Antibody Fv designs against a bacterial metallo-beta-lactamase domain-containing protein

The target, a metallo-beta-lactamase domain-containing protein: MKIHTYPLGQMRANCYLVEKEDHCLIIDPADDASFILEKIQERRLKIAGMIATHGHFDHILAVGEMQISYKKIIGKDLPLIIHPKDKFLLKRVVETARHFLNYEPAVIPIESTKNIKEGRFQISDFGFQIIHTPGHTPGSICLYFSDENVLFTGDTLFKMGIGRYDFSYSDKDDLRKSIEKIMKLPDDVVIYPGHGEESTIGEERENVKLFF

The starting Fv, numbered sequentially along each chain: VH: DVQLQESGPSLVKPSQTLSLTCSVTGDSVTIPYLSWIRKFPGNRLEYMGFVDFTGSSSYNPSLKSRISITRDTSKNQYYLDLNSVTTEDTATYYCANMHFGYWGQGTLVTVSA VL: DIVLTQSPATLSVTPGNSVSLSCRASQSVKSDLHWYQQKSHESPRLLIKYASTRFSGIPSRFSGSGSGTDFTLSINSVETEDFGMYFCQQDNRFPFTFGGGTKLEIK

This is the structural model for those sequences.
Amino acid sequence: MKIHTYPLGQMRANCYLVEKEDHCLIIDPADDASFILEKIQERRLKIAGMIATHGHFDHILAVGEMQISYKKIIGKDLPLIIHPKDKFLLKRVVETARHFLNYEPAVIPIESTKNIKEGRFQISDFGFQIIHTPGHTPGSICLYFSDENVLFTGDTLFKMGIGRYDFSYSDKDDLRKSIEKIMKLPDDVVIYPGHGEESTIGEERENVKLFF
Amino acid sequence: DVQLQESGPSLVKPSQTLSLTCSVTGDSVTIPYLSWIRKFPGNRLEYMGFVDFTGSSSYNPSLKSRISITRDTSKNQYYLDLNSVTTEDTATYYCANMHFGYWGQGTLVTVSA
Amino acid sequence: DIVLTQSPATLSVTPGNSVSLSCRASQSVKSDLHWYQQKSHESPRLLIKYASTRFSGIPSRFSGSGSGTDFTLSINSVETEDFGMYFCQQDNRFPFTFGGGTKLEIK
């Protein structure tokens, strides 16, 4: 399994292209659908799915354009897989983006979604566990690939940082519990965060004590 | 050791923009969150806001229309801009990483005609 | 906003005696309450984090207790260098807020 990291958009959210065999998963299609599609075509990959770790605008700006392009080229829907507790944020994408960017980005609406819940998932050749990690947002999730020893943490956990909890729908106590939950994973699990550099559970286990 | 140092003008006229710089020095300059706090005459402390390692900022709602907190990671500098100041903005301004207990020495800014 | 109310506003103590400073929150902050000391012309100094954890380098005569809305900073056997202002601060809910302070002075 190969992981390609593309920090995209003004907020430089990490878009992950997870490659296995001739398929890929797209985690957090942050911005620039043309760039993402170009990288997929260069590698001759087929899209297995498109997943959001949470519903904040800077992780999903490319979704609508990706869906239109996929329908035009492949003739099928490509739903955004997202936890249902973050679907309310999808209705706010333009408003939230305008607030943070100080201009209105050209955003194509997200056409379809598919709910995901905590548990084990199989999409094409990709087997992984969804861990519900609320706090930063109510529907934040982590994707744990136990066979590959990898954890995608979205904006719940960063290298030397934790997710913001200053939003009205955020909750520090939920975030604390969520981080405690993922810190039970083995020390050598590699974390791929929504922003910034990768790290490991072992490295961050000591660092999170700064915040709790 | 990490050291924080505020710099900028000590006197600002009403209606102008107060602009301060926080310079970070030391062995490890990993400041994941940088906060600005001010202390008014009479010992009242106010948390103004922060900028995180992604460059995203959050502001006290009492200041949101007037405040900007930004950073330049290439210079290890953080900036506070407070627009349209009044004499009520006279305070000692601190930059801090509150989780690590690092505080600058503070800089007194007086707003006076 | 969460209001932190400190009492008393001023506390006079003879060195060697023990004191307790109170901080009350307008709503629960769980254990997300921190204590600072600030002497004249100095920056705030973190004493206690998360209600009861002494920060690195803080003498054992300082201790914190409480959770929810009612918190106490205790100083056993006050020393002359302990006189100054004491502030509580919460980071459970944004915006983060400080208490009004307690002045610890020599009796």

All structures and binding effects here come from computation, not from measurement.

1. The starting Fv is the first baseline, and its light Phe94 rests against target Asp166. What does light Phe94Asp do? The replacement is computed to be strongly unfavorable. The new carboxylate lies near that of target Asp166, so repulsion probably takes the place of useful packing. Other contacts rearrange too: light Asp32 loses its salt bridge to target Arg176, for example, while light Lys49 gains a hydrogen bond to the backbone of target Leu210.

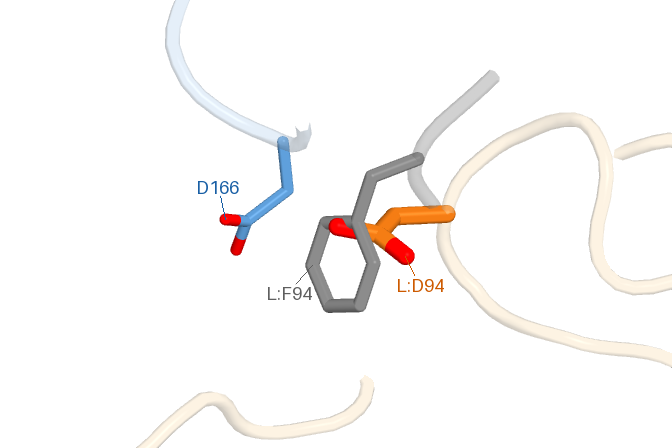
Light Phe94Asp beside target Asp166, with the old side chain in gray, the new one in orange and the target in blue. These views use one predicted model apiece and draw its polar contacts as dashes; some don't hold up in repeat predictions, and the text doesn't count them.

2. Light Asp91 forms a salt bridge with target Lys172, and its backbone hydrogen-bonds to target Tyr165 and Lys172. How does light Asp91Glu compare? It ranks far worse than the baseline. Glutamate keeps the salt bridge and backbone bond to target Lys172, but now bonds to target Tyr165 through its side chain. Such similar contacts hardly explain the result, though the extra methylene may strain the fit.

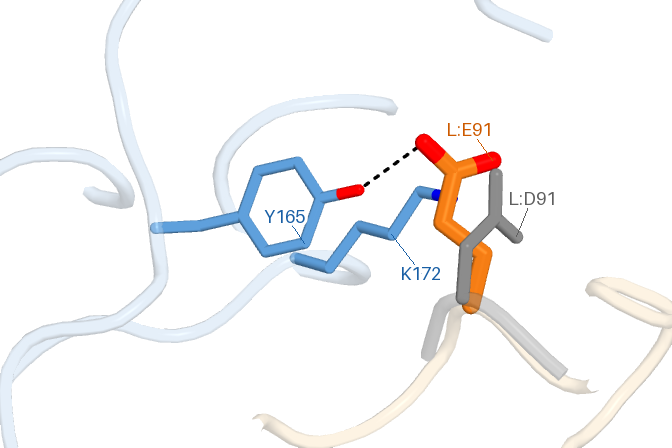
Light Asp91Glu with target Tyr165 and Lys172.

3. Heavy Ser58 makes a hydrogen bond to target Asp166. What follows from heavy Ser58Asp? The result is a large predicted loss. The design cannot be placed reliably on the target, so its contacts are unknown. Aspartate is larger than serine and lacks the hydroxyl that can donate a bond to a carboxylate, and like charges may add to the mismatch.

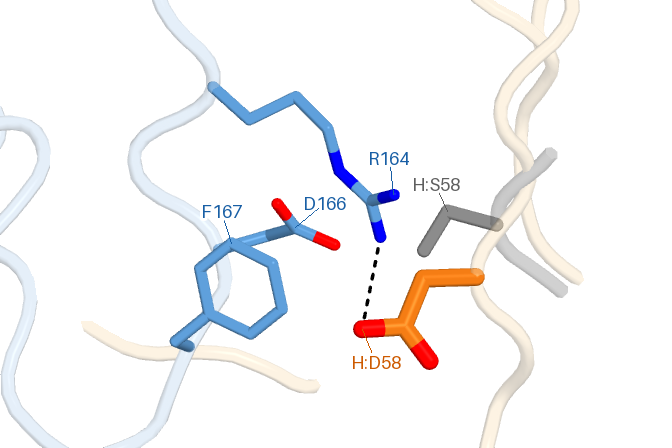
Heavy Ser58Asp with target Arg164, Asp166 and Phe167.

4. The ring of light Phe96 lies against target Tyr165. How does the complex respond to light Phe96Leu? This replacement is predicted to destabilize it greatly. Leucine makes no lasting contact with the target, and the backbone of heavy Ser57 loses its hydrogen bond to target Arg164. Hydrophobicity alone seems insufficient here, with the reach and flat face of the ring likely needed to meet the tyrosine.

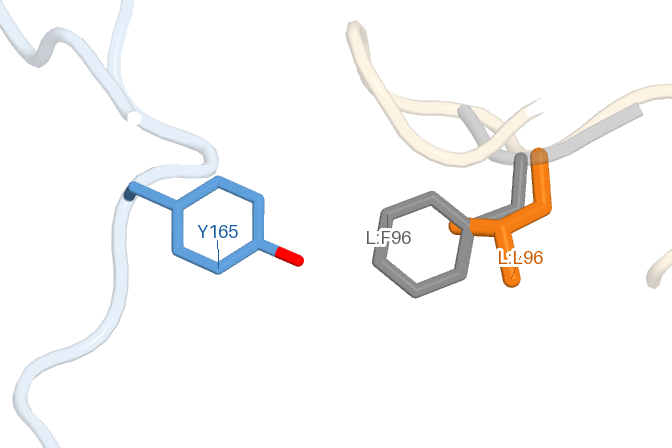
Light Phe96Leu with target Tyr165.

5. Heavy Ser58Arg puts a positive charge where serine hydrogen-bonds to target Asp166. Where does this design rank? It ranks far worse than the baseline, and its binding geometry is uncertain. Arginine could in principle pair with aspartate, but both charges have now fared badly at this position, which suggests that size matters more than the sign of the charge.

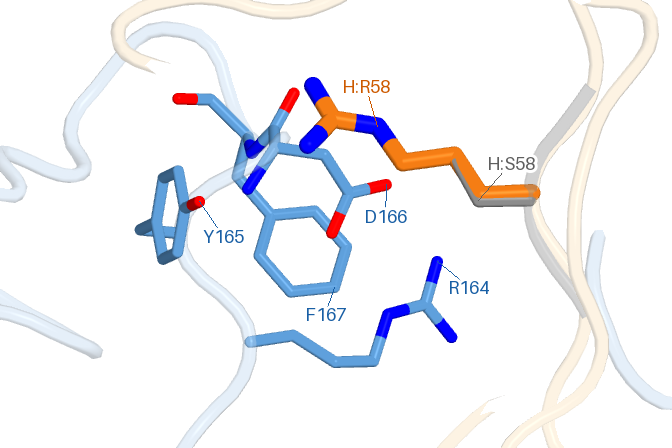
Heavy Ser58Arg laid onto the baseline pose, with target Arg164, Tyr165, Asp166 and Phe167.

6. What is the effect of light Asp91Ile, at the residue that pairs with target Lys172 and bonds through its backbone to target Tyr165? It is predicted to be highly deleterious. No dependable arrangement of the complex emerges, but isoleucine cannot form a salt bridge. Taken with the glutamate result, this points to a need for both the charge and the short reach of aspartate.

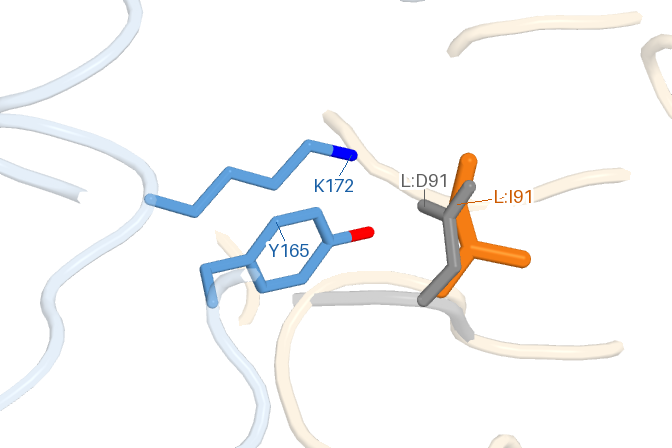
Light Asp91Ile superimposed on the baseline pose, with target Tyr165 and Lys172.

7. Heavy Phe50 sits against target Arg164. How does heavy Phe50Leu fare? A large loss is predicted. The modelled complex is too uncertain to show what leucine touches. An aromatic face is a good partner for arginine, through stacking or cation-pi attraction, and a smaller aliphatic side chain probably cannot offer the same support.

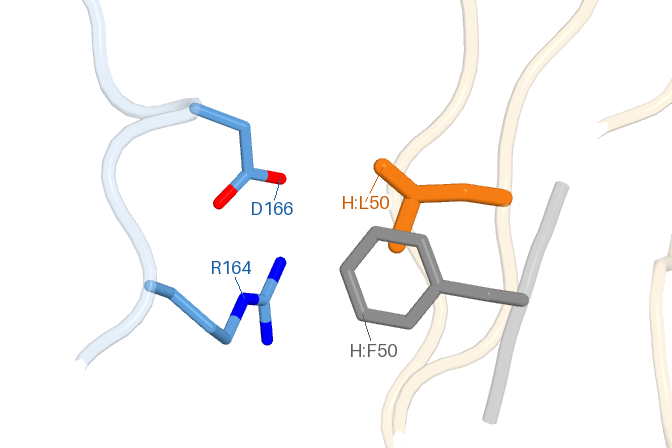
Heavy Phe50Leu with target Arg164 and Asp166.

8. Light Arg93 only grazes target Asp171. What happens with light Arg93Trp? The change is computed to be very unfavorable, and it leaves the position of the Fv unresolved. The slight original contact does not account for so large an effect. Perhaps the positive charge is useful near an acidic stretch of the target, or the bulky indole disturbs CDR-L3.

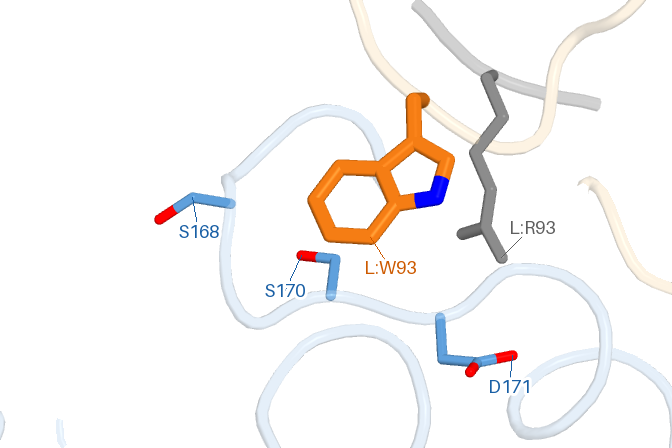
Light Arg93Trp with target Ser168, Ser170 and Asp171.

9. Heavy Tyr33 hydrogen-bonds to the backbone of target Ile162 and leans on target Phe211. What does heavy Tyr33Leu bring? It is predicted to be about neutral, and the baseline keeps its tyrosine. Leucine has no persistent target contact, so the tyrosine's interactions apparently add little net stability. A contact seen in a structure need not be one that the complex depends on.

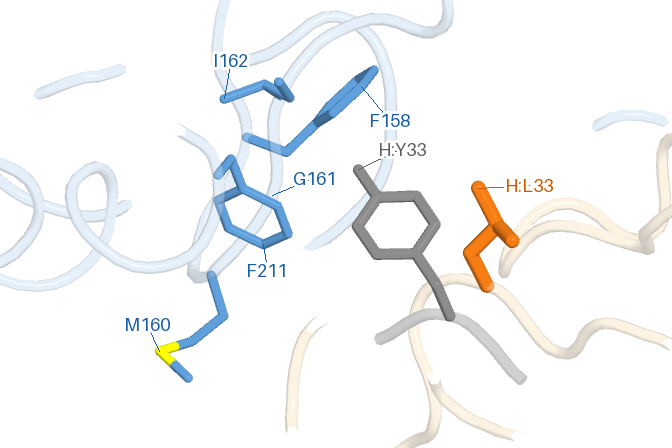
Heavy Tyr33Leu with target Phe158, Met160, Gly161, Ile162 and Phe211.

10. Light Asp32 lies against target Lys172 and forms salt bridges with it and target Arg176, while sitting near the like charge of target Asp173. How does light Asp32Val turn out? The design ranks worse. Valine touches target Asp173 and the Fv shifts: heavy Phe53 leaves target Phe158 and His195 for target Gly161 and Phe211, and heavy Tyr33 loses its bond to target Ile162. The salt bridges probably outweigh the nearby repulsion and help set the orientation.

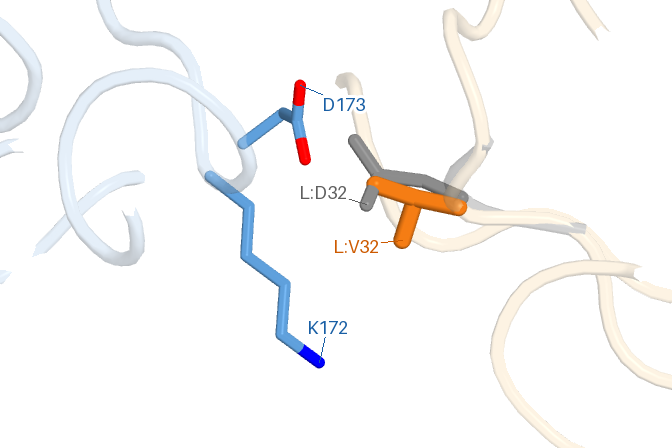
Light Asp32Val with target Lys172 and Asp173, the baseline Fv laid onto the new pose.

11. Heavy Phe100, in CDR-H3, nestles against target Met160 and Leu210. What is predicted for heavy Phe100Gln? It is expected to destabilize the complex severely. Glutamine just brushes target Leu210, and the Fv moves. Heavy Phe53 and Tyr33 change contacts as in the previous design, and heavy Ser58 gains a hydrogen bond to target Arg164. A polar amide likely makes a poor anchor on this hydrophobic patch.

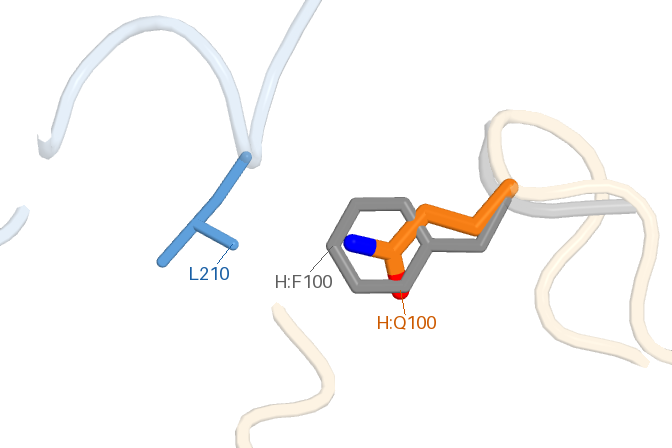
Heavy Phe100Gln with target Leu210, the baseline Fv superimposed on the new pose.

12. Heavy Ser58Gln exchanges the hydroxyl that bonds to target Asp166 for an uncharged amide. What is the result? The replacement is predicted to be strongly deleterious, with no trustworthy structure to interpret. Glutamine can donate hydrogen bonds, yet it fares as aspartate and arginine do. All are larger than serine, so the simplest inference is that this site needs a small side chain.

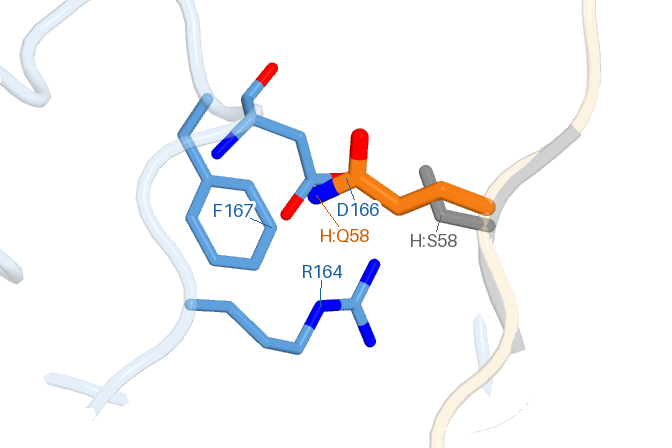
Heavy Ser58Gln laid onto the baseline pose, with target Arg164, Asp166 and Phe167.

13. Heavy Leu34, in CDR-H1, makes no consistent contact with the target. How does heavy Leu34Trp compare with the baseline? It gives a predicted gain and becomes the new baseline. Tryptophan has no regular target contact either, although light Tyr50 acquires a hydrogen bond to the backbone of target Leu210. Direct contacts do not explain the gain. The larger ring may fill space within the heavy domain and steady the binding loops.

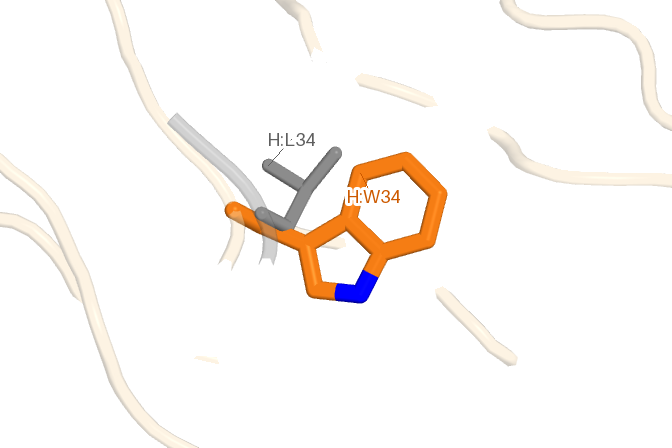
Heavy Leu34Trp, with no target residue near enough to be drawn.

14. In the baseline carrying heavy Trp34, light Tyr50 presses against target Leu210, Phe211 and Phe212 and hydrogen-bonds to their backbone. What comes of light Tyr50Phe? It is computed to be favorable and is carried forward. Phenylalanine keeps the packing against the same residues and gives up the hydrogen bonds. The ring appears to be what counts, and stripping water from the hydroxyl may cost more than its bonds repay.

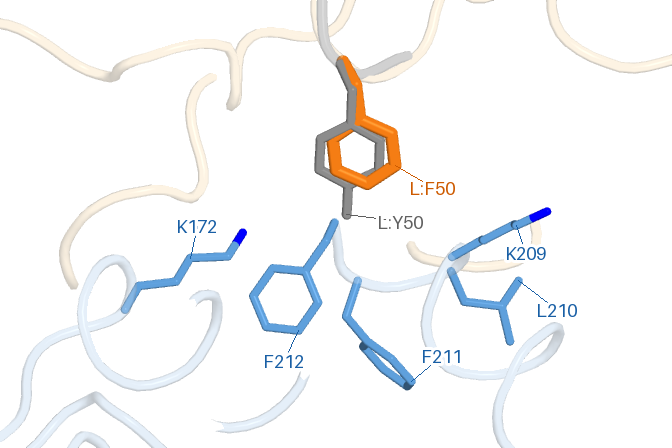
Light Tyr50Phe with target Lys172, Lys209, Leu210, Phe211 and Phe212.

15. With heavy Trp34 and light Phe50 in the baseline, heavy Phe53 contacts target Phe158 and His195. What effect does heavy Phe53Val have? The outcome is a predicted loss, so phenylalanine stays. Valine still meets target Phe158 but no longer touches target His195, which suggests that it is too short to span the site.

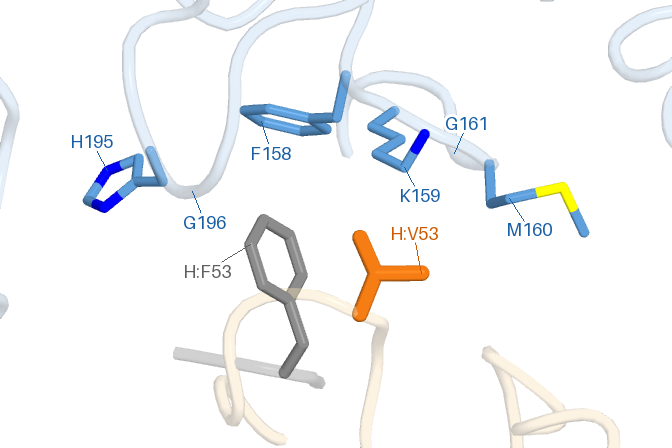
Heavy Phe53Val with target Phe158, His195 and their neighbors.

The best design overall carries heavy Leu34Trp and light Tyr50Phe, and in the predictions it ranks far better than the starting Fv. Its sequence: VH: DVQLQESGPSLVKPSQTLSLTCSVTGDSVTIPYWSWIRKFPGNRLEYMGFVDFTGSSSYNPSLKSRISITRDTSKNQYYLDLNSVTTEDTATYYCANMHFGYWGQGTLVTVSA VL: DIVLTQSPATLSVTPGNSVSLSCRASQSVKSDLHWYQQKSHESPRLLIKFASTRFSGIPSRFSGSGSGTDFTLSINSVETEDFGMYFCQQDNRFPFTFGGGTKLEIK

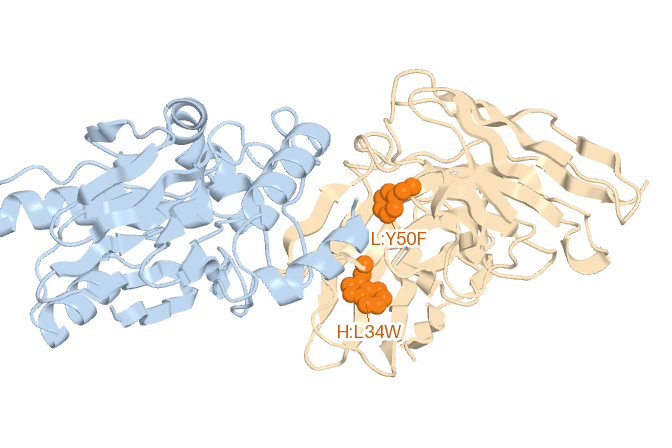
The whole final complex, with the target in pale blue, the Fv in pale orange and the side chains that differ from the start as orange spheres.

For this target, the predictions favor aromatic rings across much of the interface: heavy Phe50 on target Arg164, heavy Phe53 on target Phe158 and His195, heavy Phe100 on target Leu210, light Phe94 on target Asp166 and light Phe96 on target Tyr165. At light position 50, facing target Leu210 to Phe212, they prefer phenylalanine to tyrosine. They also favor tryptophan at heavy position 34, away from direct contact, whereas heavy position 33 accepts leucine about as well as tyrosine.

The favored polar side chains at the positions tested are short: light Asp91 for target Lys172, light Asp32 for target Lys172 and Arg176, and heavy Ser58 for target Asp166. The predictions argue against enlarging that serine, lengthening light Asp91, making either light-chain aspartate hydrophobic or putting tryptophan in place of light Arg93, which pairs with target Asp171 in the final model. They likewise disfavor placing a negative charge beside target Asp166 and trading the contacting phenylalanines for smaller aliphatic or polar side chains.